Mutating an antibody Fv against a Lachnospiraceae bacteriocin

A tryptophan on one strand of the target, a bacteriocin from a Lachnospiraceae bacterium, stands out in a site rich in aromatic rings. The starting antibody's light variable domain (VL) gathers around it, while the heavy variable domain (VH) covers a nearby loop and a hydrophobic patch. All structures here are computed, and every verdict on binding comes from prediction rather than measurement.

Target: MSEEKKVLNNEELASANGGYGEGSGFYMTVGNCNGSYLALRPQPLWDQYNEIARLYPGYQVFTYGAMQNGTGLNGTPCTYRYVNFNGIWGWANASFLY

Starting Fv: VH: QVQLQESGPGLVKPSETLSLTCTVSGGSISSSRYYWGWIRQPPGKGLEWIGSIFGTGFTYYNPSLKSRVTISVDTSKNQFSLKMNSMTAADTAVYYCARLDYIPLDEELVLRVAALAYWGQGTLVTVSS VL: QSALTQPPSVSGAPGQRVAISCTGSSANIGGHSYVHWYQQLPRTAPKLLIYGKSNRASGVPDRFSGSQSGTSASLVITGLQPEDEADYFCQSLDPPEPYLVFGTGTKVTVL

Predicted starting complex, target first:
Amino acid sequence: MSEEKKVLNNEELASANGGYGEGSGFYMTVGNCNGSYLALRPQPLWDQYNEIARLYPGYQVFTYGAMQNGTGLNGTPCTYRYVNFNGIWGWANASFLY
Amino acid sequence: QVQLQESGPGLVKPSETLSLTCTVSGGSISSSRYYWGWIRQPPGKGLEWIGSIFGTGFTYYNPSLKSRVTISVDTSKNQFSLKMNSMTAADTAVYYCARLDYIPLDEELVLRVAALAYWGQGTLVTVSS
Amino acid sequence: QSALTQPPSVSGAPGQRVAISCTGSSANIGGHSYVHWYQQLPRTAPKLLIYGKSNRASGVPDRFSGSQSGTSASLVITGLQPEDEADYFCQSLDPPEPYLVFGTGTKVTVL
């Protein structure tokens, strides 16, 4: 379920960024992770060895809205958001952020 | 233990392109766990971040320099490089390459913060006619 | 992109306490970005000193300490030693992109 999230094209990505704060920050909440967690990563790239934080459902993260297309589990295309948790900046799969 | 070493010309003429290479040993440049950066320091002045690159080739540049900077990787040589166009006397500086590491803060929460943990020795580039 | 602001210099006698301020914006330090500190001894590359606002890098004596609040951070050296004479730079991320920004630098002089 979590690996099947929609990938935004460049036009949709630009529109989504414009909707979340041009020059200001906001909080988002980690949603359902199907009994698991949302990993924060150095790059918009899934790798089992590149986790820099583990975000559980209900956690809040801060962002200025930046998003970027990358690759998820098994090389599947997905969109990432650049977020802060406890002072740590990283990329998280945007499909799990609300 | 990872080591970084800058190489390239020490003298560049005005308007020409600077080309520097950072050779990485003791670690893989293609790792998804690190950024690789270029930083410069004019003599007697502070540090300025130029740009960073993933091993996969994705780049971020200082907005003030972006129009004339290109950073690239060569995974087969375990190197990353800096090209800077249109050099002027103001670009005279020591140029450093560095690795941005994610360092553990808390094992229970798996919290890692990014800091420039490894630096090359630096190379002086003088822009002079 | 604006540099983080540091005093140009501070000085103290051996054994004294010195403090170095680092002031950023609401977007970087005030936007939850951790501050890191680097020591640059004369004619050498910078070396990581403090990371994640208050954590000492390997081999750094406990007379070095860091703190961070609001839009500012501070590096404190207690028991100042002659070998602490160096330039000190703060650094943070400068969102919304993974950009880096350094402080203007502070020269510590041991009297």

The tryptophan is Trp89. Antibody residues are marked VH or VL and numbered sequentially along each chain; unmarked residues belong to the target. Each mutant is made from the template, the best design so far, and compared with it.

1. Q: What follows from VH Arg33 to Glu, VH Gly55 to Lys and VL Glu97 to Met? A: The modelled interface holds about level, and the template stays. In CDR-H1, VH Arg33 rests against Tyr49, whereas glutamate puts a negative charge near Asp47. In CDR-L3, methionine trades a glancing touch on Tyr82 for packing against Trp91. Repulsion and added packing may cancel. VH position 55 makes no lasting contact either way.

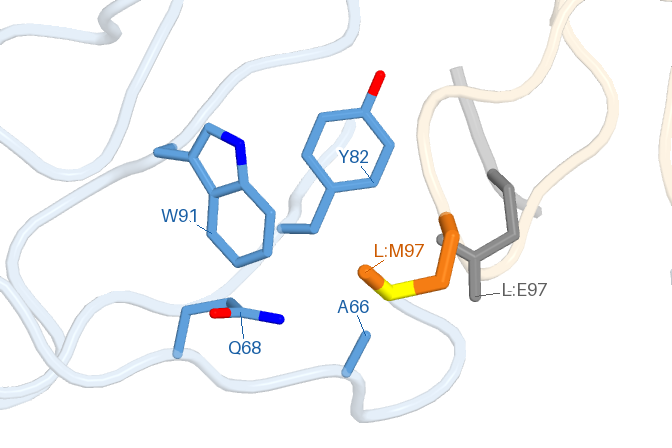
VL Glu97 to Met, with the old side chain gray, the new one orange, and target residues including Tyr82 and Trp91 blue. Here and below, any dashes link polar atoms that lie close in one sampled model; some don't hold up in repeat predictions, and the text doesn't count them.

2. Q: How about VH Thr56 to Ala, VH Val110 to Ile and VL Tyr34 to Trp? A: The modelled interface deteriorates. VH Ile110 keeps valine's backbone hydrogen bond with Ala53 and its packing against Arg54, and VH position 56 stays unengaged. In CDR-L1, however, tryptophan loses tyrosine's hydrogen bond to the Asn86 backbone and its contact with Ile88. The missing hydroxyl is a plausible cause.

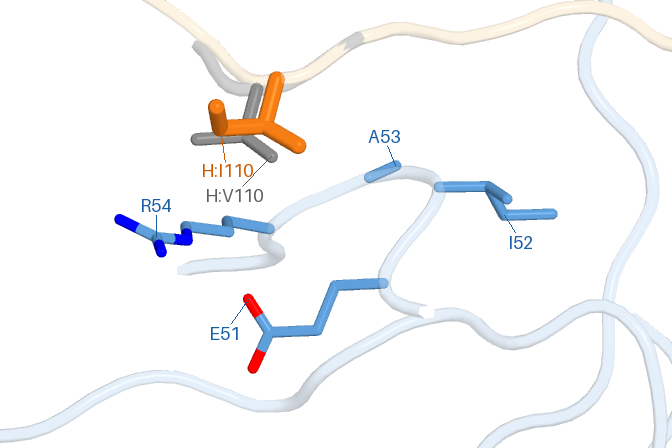
VH Val110 to Ile, beside target Ala53 and Arg54.

3. Q: What do VH Phe58 to His and VL Ser33 to Tyr do together? A: They make the modelled interface deteriorate sharply. In the template, VH Phe58 grazes Gln68 and VL Ser33 hydrogen-bonds to Trp89. Tyrosine may be too bulky for serine's place, but the mutant cannot be positioned reliably, so its contacts are unknown.

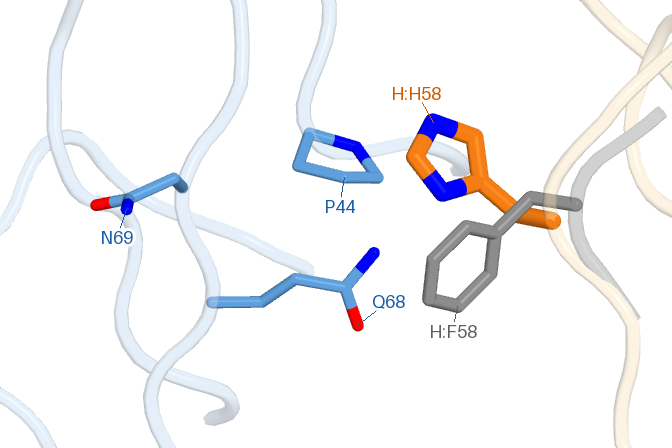
VH Phe58 to His near target Pro44 and Gln68, with the mutant laid onto the template's pose.

4. Q: Where do VH Leu105 to Val and VL Pro98 to Ile lead? A: The modelled interface improves, and this mutant becomes the template. VL Ile98 keeps proline's contact with Tyr82 and also reaches Trp91, a likely benefit of laying a branched hydrocarbon against aromatic rings. VH Val105 gives up only a faint touch on Ile88. Elsewhere, VH Thr56 gains a hydrogen bond to Gln43, and VH Tyr60 bonds to Trp91 and the Pro42 backbone, while VH Tyr35, VH Val110 and VL Ala27 lose theirs. Neither mutation can take sole credit.

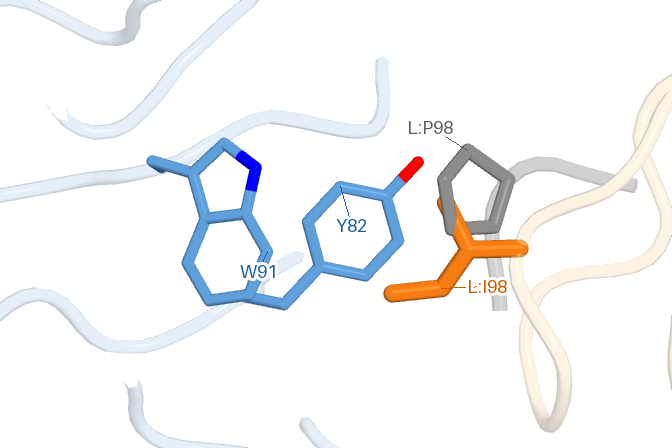
VL Pro98 to Ile, beside target Tyr82 and Trp91.

5. Q: What happens with VH Leu109 to Phe and VL Leu93 to Trp? A: Here the modelled interface deteriorates. VH Phe109 settles against Tyr59 and Phe85, where leucine only skims the surface. But VL Trp93 loses leucine's packing against Tyr82 and Trp89, the antibody shifts, and VL Ile98 leaves Trp91. The indole may not fit the space that leucine fills.

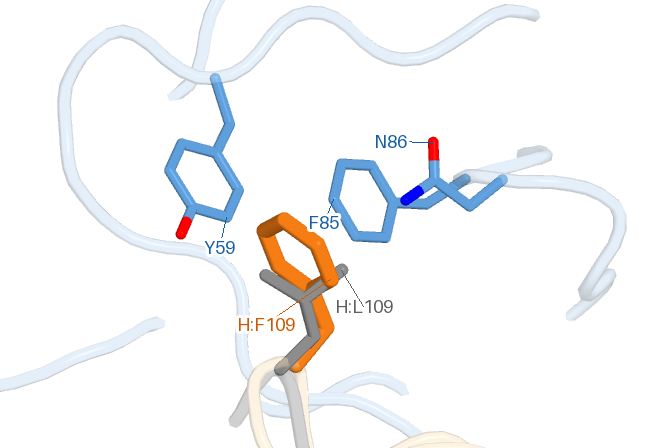
VH Leu109 to Phe, near target Tyr59, Phe85 and Asn86.

6. Q: And VH Thr56 to Ser, VH Phe58 to Tyr and VL Gly31 to Ala? A: All three enter the template, because the modelled interface improves. In CDR-H2, VH Ser56 preserves the hydrogen bond to Gln43, while VH Tyr58 keeps a ring against Gln43 and Pro44 and adds a hydrogen bond to Gln68. VL Ala31, replacing a loosely engaged glycine, meets Tyr64 and bonds through its backbone to Trp89. The added hydroxyl and methyl may both help.

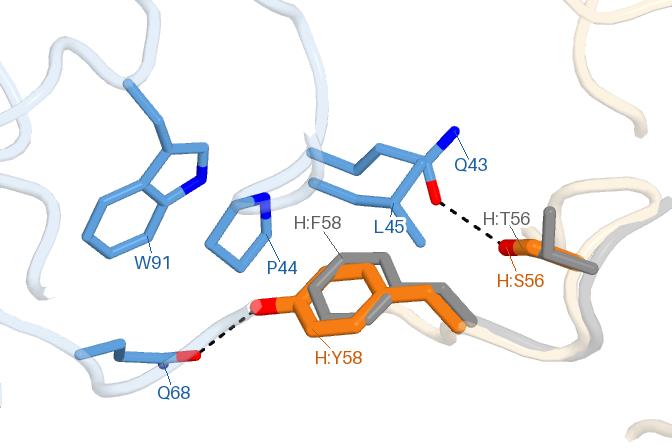
VH Phe58 to Tyr and VH Thr56 to Ser, with target Gln43, Pro44 and Gln68.

7. Q: What comes of VH Phe54 to Arg with VL Ser26 to Pro? A: The modelled interface deteriorates greatly. VH Phe54 lies against Pro42 and Gln43; arginine leaves Pro42, hydrogen-bonds to Gln43 and forms a salt bridge with Asp47. Gln43 also exchanges its bond with VH Ser56 for one with VH Tyr35. VL Pro26 gains contact with Gly21 and a backbone bond to Tyr64. These gains do not explain the result, though they may fail to repay the lost aromatic packing.

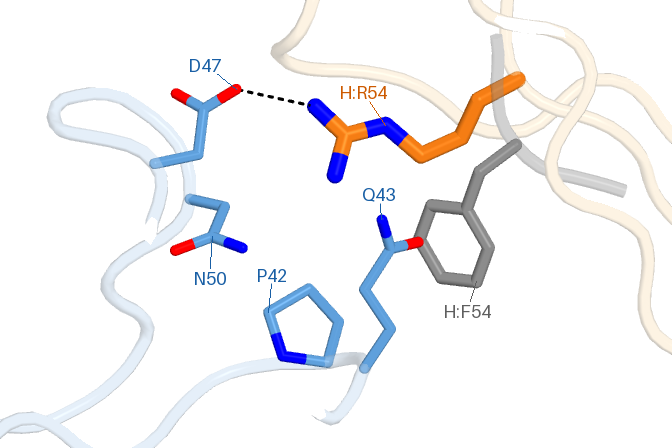
VH Phe54 to Arg, among target Pro42, Gln43 and Asp47.

8. Q: How does a mutant with VH Tyr58 to Asn, VH Arg112 to Lys and VL Leu93 to Gln fare? A: Its modelled interface deteriorates steeply. VH Asn58 bonds to Gln43 but no longer reaches Pro44 or Gln68, and neighbouring VH Ser56 and VH Tyr60 lose their hydrogen bonds as VH Tyr35 gains others. VH Lys112 holds Ile52 as arginine does. VL Gln93 stays on Trp89 and bonds to Tyr82, but brings a polar amide among aromatic rings. Disruption of CDR-H2 seems the likeliest cost.

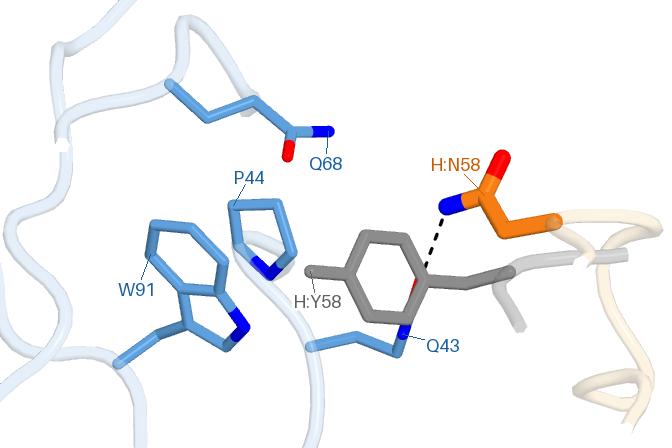
VH Tyr58 to Asn, with target Gln43, Pro44 and Gln68.

9. Q: What should we expect from VL Tyr34 to Leu and VL Glu97 to Asp? A: The modelled interface deteriorates. VL Leu34 still meets Gly87 but loses Ile88 and the hydrogen bond to the Asn86 backbone, as tryptophan does at this position. The shorter VL Asp97 escapes a like-charge approach to Glu11, but any relief appears insufficient.

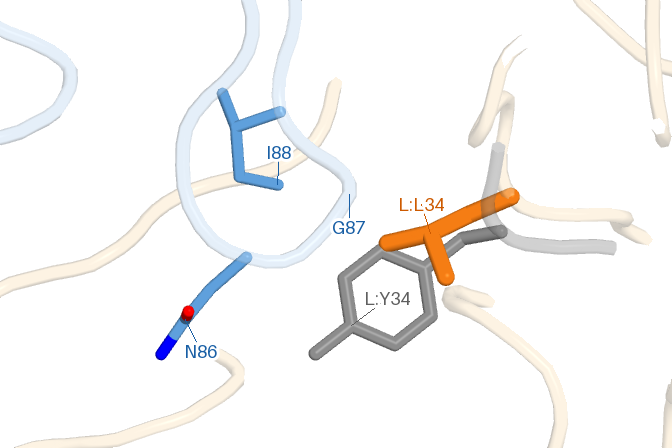
VL Tyr34 to Leu, beside target Asn86, Gly87 and Ile88.

10. Q: What is the effect of VH Leu111 to Ile and VL Pro96 to Leu? A: A large deterioration of the modelled interface. In CDR-H3, either isomer contacts Ala53, Phe85 and Ile88. VL Leu96 retains Tyr20 and Tyr64 but merely touches Asn10, where proline makes a backbone hydrogen bond. Such modest contact changes leave the size of the drop unexplained.

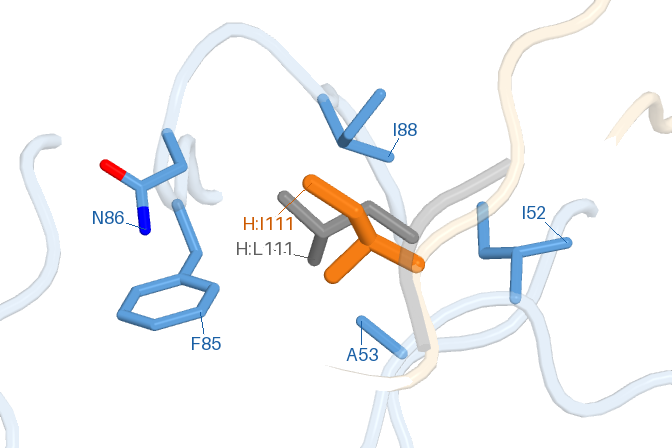
VH Leu111 to Ile, among target Ala53, Phe85 and Ile88.

11. Q: What about VH Ser32 to Phe, VL Pro95 to Arg and VL Pro96 to Glu? A: With these, the modelled interface deteriorates severely. In the template, VH Ser32 hydrogen-bonds to Asp47, VL Pro95 lies against Trp89, and VL Pro96 meets Tyr20 and Tyr64. Phenylalanine lacks serine's hydroxyl, and removing both prolines may loosen CDR-L3, but no dependable arrangement of the complex emerges to check either idea.

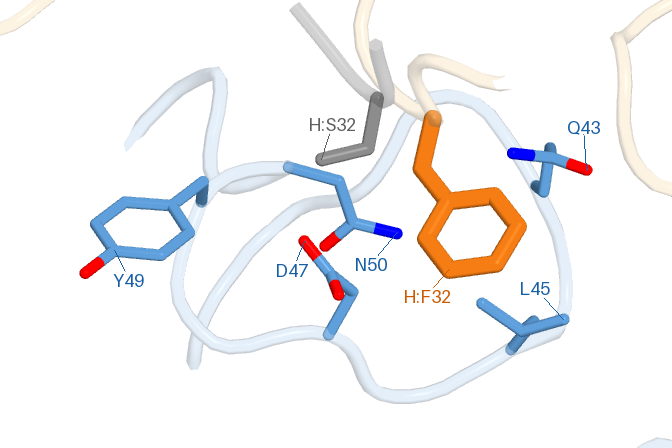
VH Ser32 to Phe, near target Asp47 and Tyr49.

12. Q: How do VH Pro104 to Val and VL Pro96 to Arg turn out? A: The modelled interface improves, and both mutations join the template. VH position 104 has no stable target contact before or after. VL Arg96 keeps Tyr64 but gives up Tyr20 and the backbone bond to Asn10. The contacts do not account for the gain; replacing either proline might let its loop settle differently.

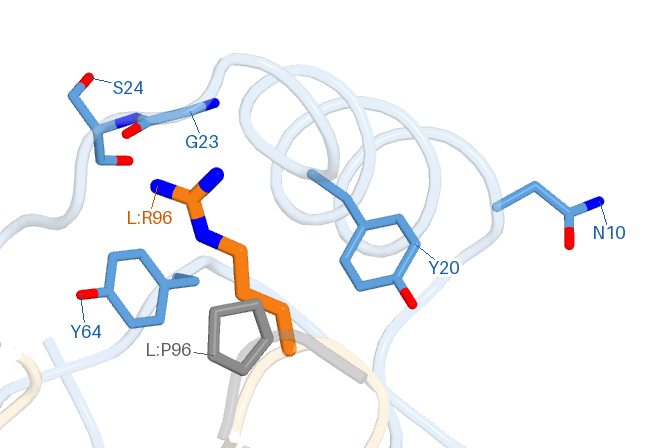
VL Pro96 to Arg, with target Asn10, Tyr20 and Tyr64.

13. Q: What results from VL Ser33 to Ala, VL Tyr34 to Pro and VL Leu93 to Glu? A: The modelled interface deteriorates heavily. VL Ala33 cannot make serine's hydrogen bond to Trp89. VL Pro34 loses Asn86 and Ile88 and scarcely reaches Gly87. VL Glu93 remains against Trp89, where burying a charge is probably costly, and VL Pro95 slips off Tyr64. Any of the three mutations could contribute.

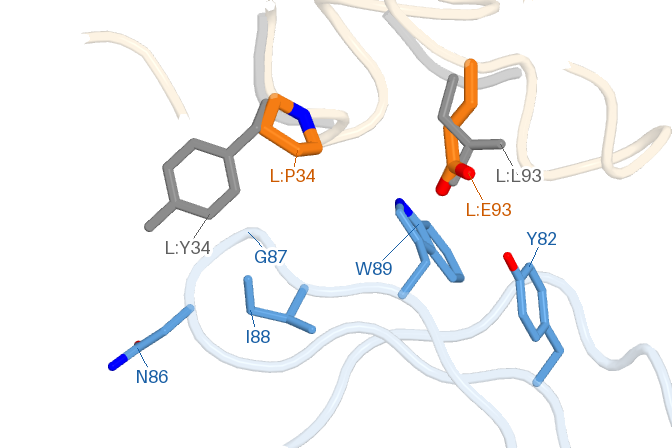
VL Tyr34 to Pro and VL Leu93 to Glu, with target Asn86, Ile88 and Trp89.

14. Q: Which way do VH Phe54 to His and VH Tyr58 to Arg take us? A: Toward a modelled interface that deteriorates by a wide margin. VH His54 keeps Gln43 but loses Pro42, as arginine does there. VH Arg58 reproduces tyrosine's contacts, yet the bonds from VH Ser56 to Gln43 and VH Tyr60 to Pro42 disappear. This target loop seems to prefer phenylalanine and tyrosine rings to more polar substitutes.

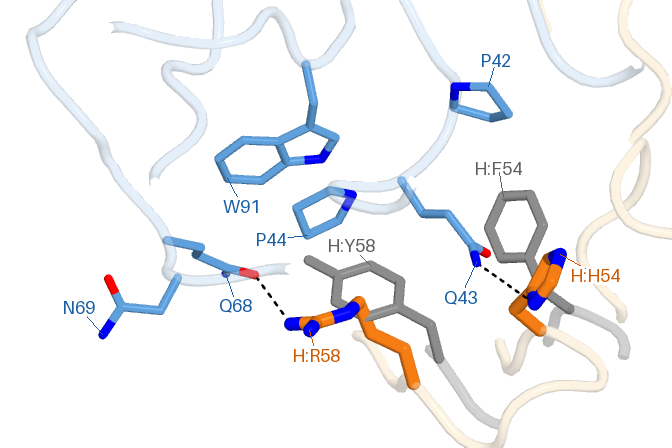
VH Tyr58 to Arg and VH Phe54 to His, with target Pro42, Gln43, Pro44 and Gln68.

15. Q: What do VL Arg96 to Asn and VL Ile98 to Pro bring? A: The modelled interface deteriorates strongly. The shorter VL Asn96 only brushes Tyr64, and VL Pro98 keeps Tyr82 but loses Trp91. A new contact between VL Pro95 and Tyr82 apparently cannot compensate. This agrees with mutant 4 on the value of reaching Trp91, though neither isolates it.

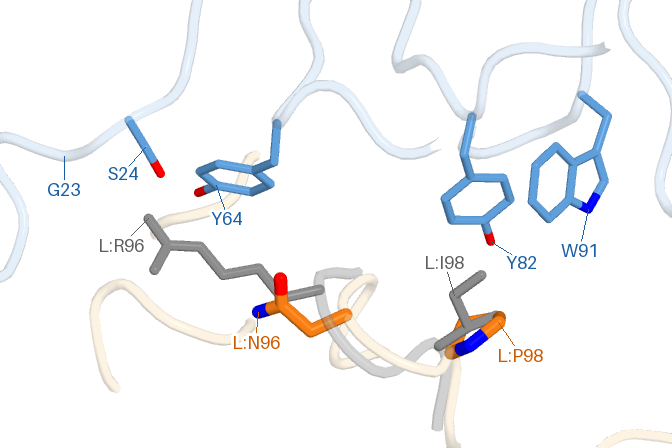
VL Arg96 to Asn and VL Ile98 to Pro, with target Tyr64, Tyr82 and Trp91.

The best design overall is mutant 12, whose modelled interface is confidently predicted and greatly improved over the start. In VH it carries Thr56 to Ser, Phe58 to Tyr, Pro104 to Val and Leu105 to Val; in VL, Gly31 to Ala, Pro96 to Arg and Pro98 to Ile.

Final Fv: VH: QVQLQESGPGLVKPSETLSLTCTVSGGSISSSRYYWGWIRQPPGKGLEWIGSIFGSGYTYYNPSLKSRVTISVDTSKNQFSLKMNSMTAADTAVYYCARLDYIVVDEELVLRVAALAYWGQGTLVTVSS VL: QSALTQPPSVSGAPGQRVAISCTGSSANIGAHSYVHWYQQLPRTAPKLLIYGKSNRASGVPDRFSGSQSGTSASLVITGLQPEDEADYFCQSLDPREIYLVFGTGTKVTVL

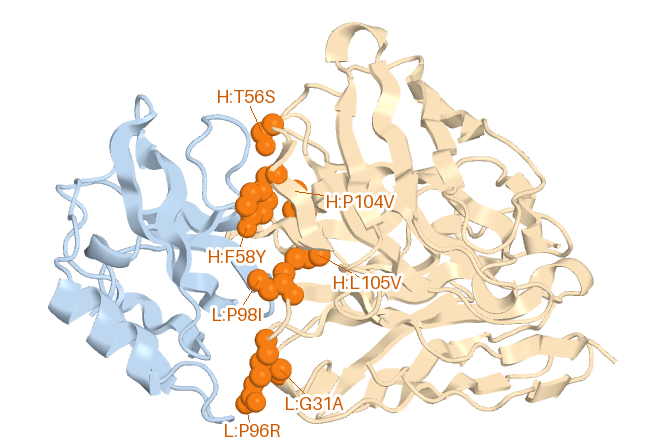
The final complex, with the target pale blue, the antibody pale orange and side chains that differ from the start as orange spheres.

What, then, does this target want? Because the mutations come in groups, each preference is an inference. Around Trp89, the predictions favor small residues, VL Ala31 and VL Ser33, for hydrogen bonding, and nonpolar VL Leu93 and VL Pro95 for packing. They favor VL Tyr34 for reaching the Asn86 backbone, VL Ile98 for spanning Tyr82 and Trp91, and VL Arg96 beside Tyr64.

Along the loop from Pro42 to Asp47, they favor rings at VH Phe54, VH Tyr58 and VH Tyr60, with small hydroxyl side chains at VH Ser32 and VH Ser56. CDR-H3 supplies VH Leu111 to the hydrophobic patch at Phe85 and Ile88, and the backbone of VH Arg112 to Ile52. The predictions disfavor designs that put histidine or other strongly polar residues at VH positions 54 and 58, add bulk or polarity at VL position 93, or replace VL Ser33 or VL Tyr34, even when the mutant makes an attractive new contact.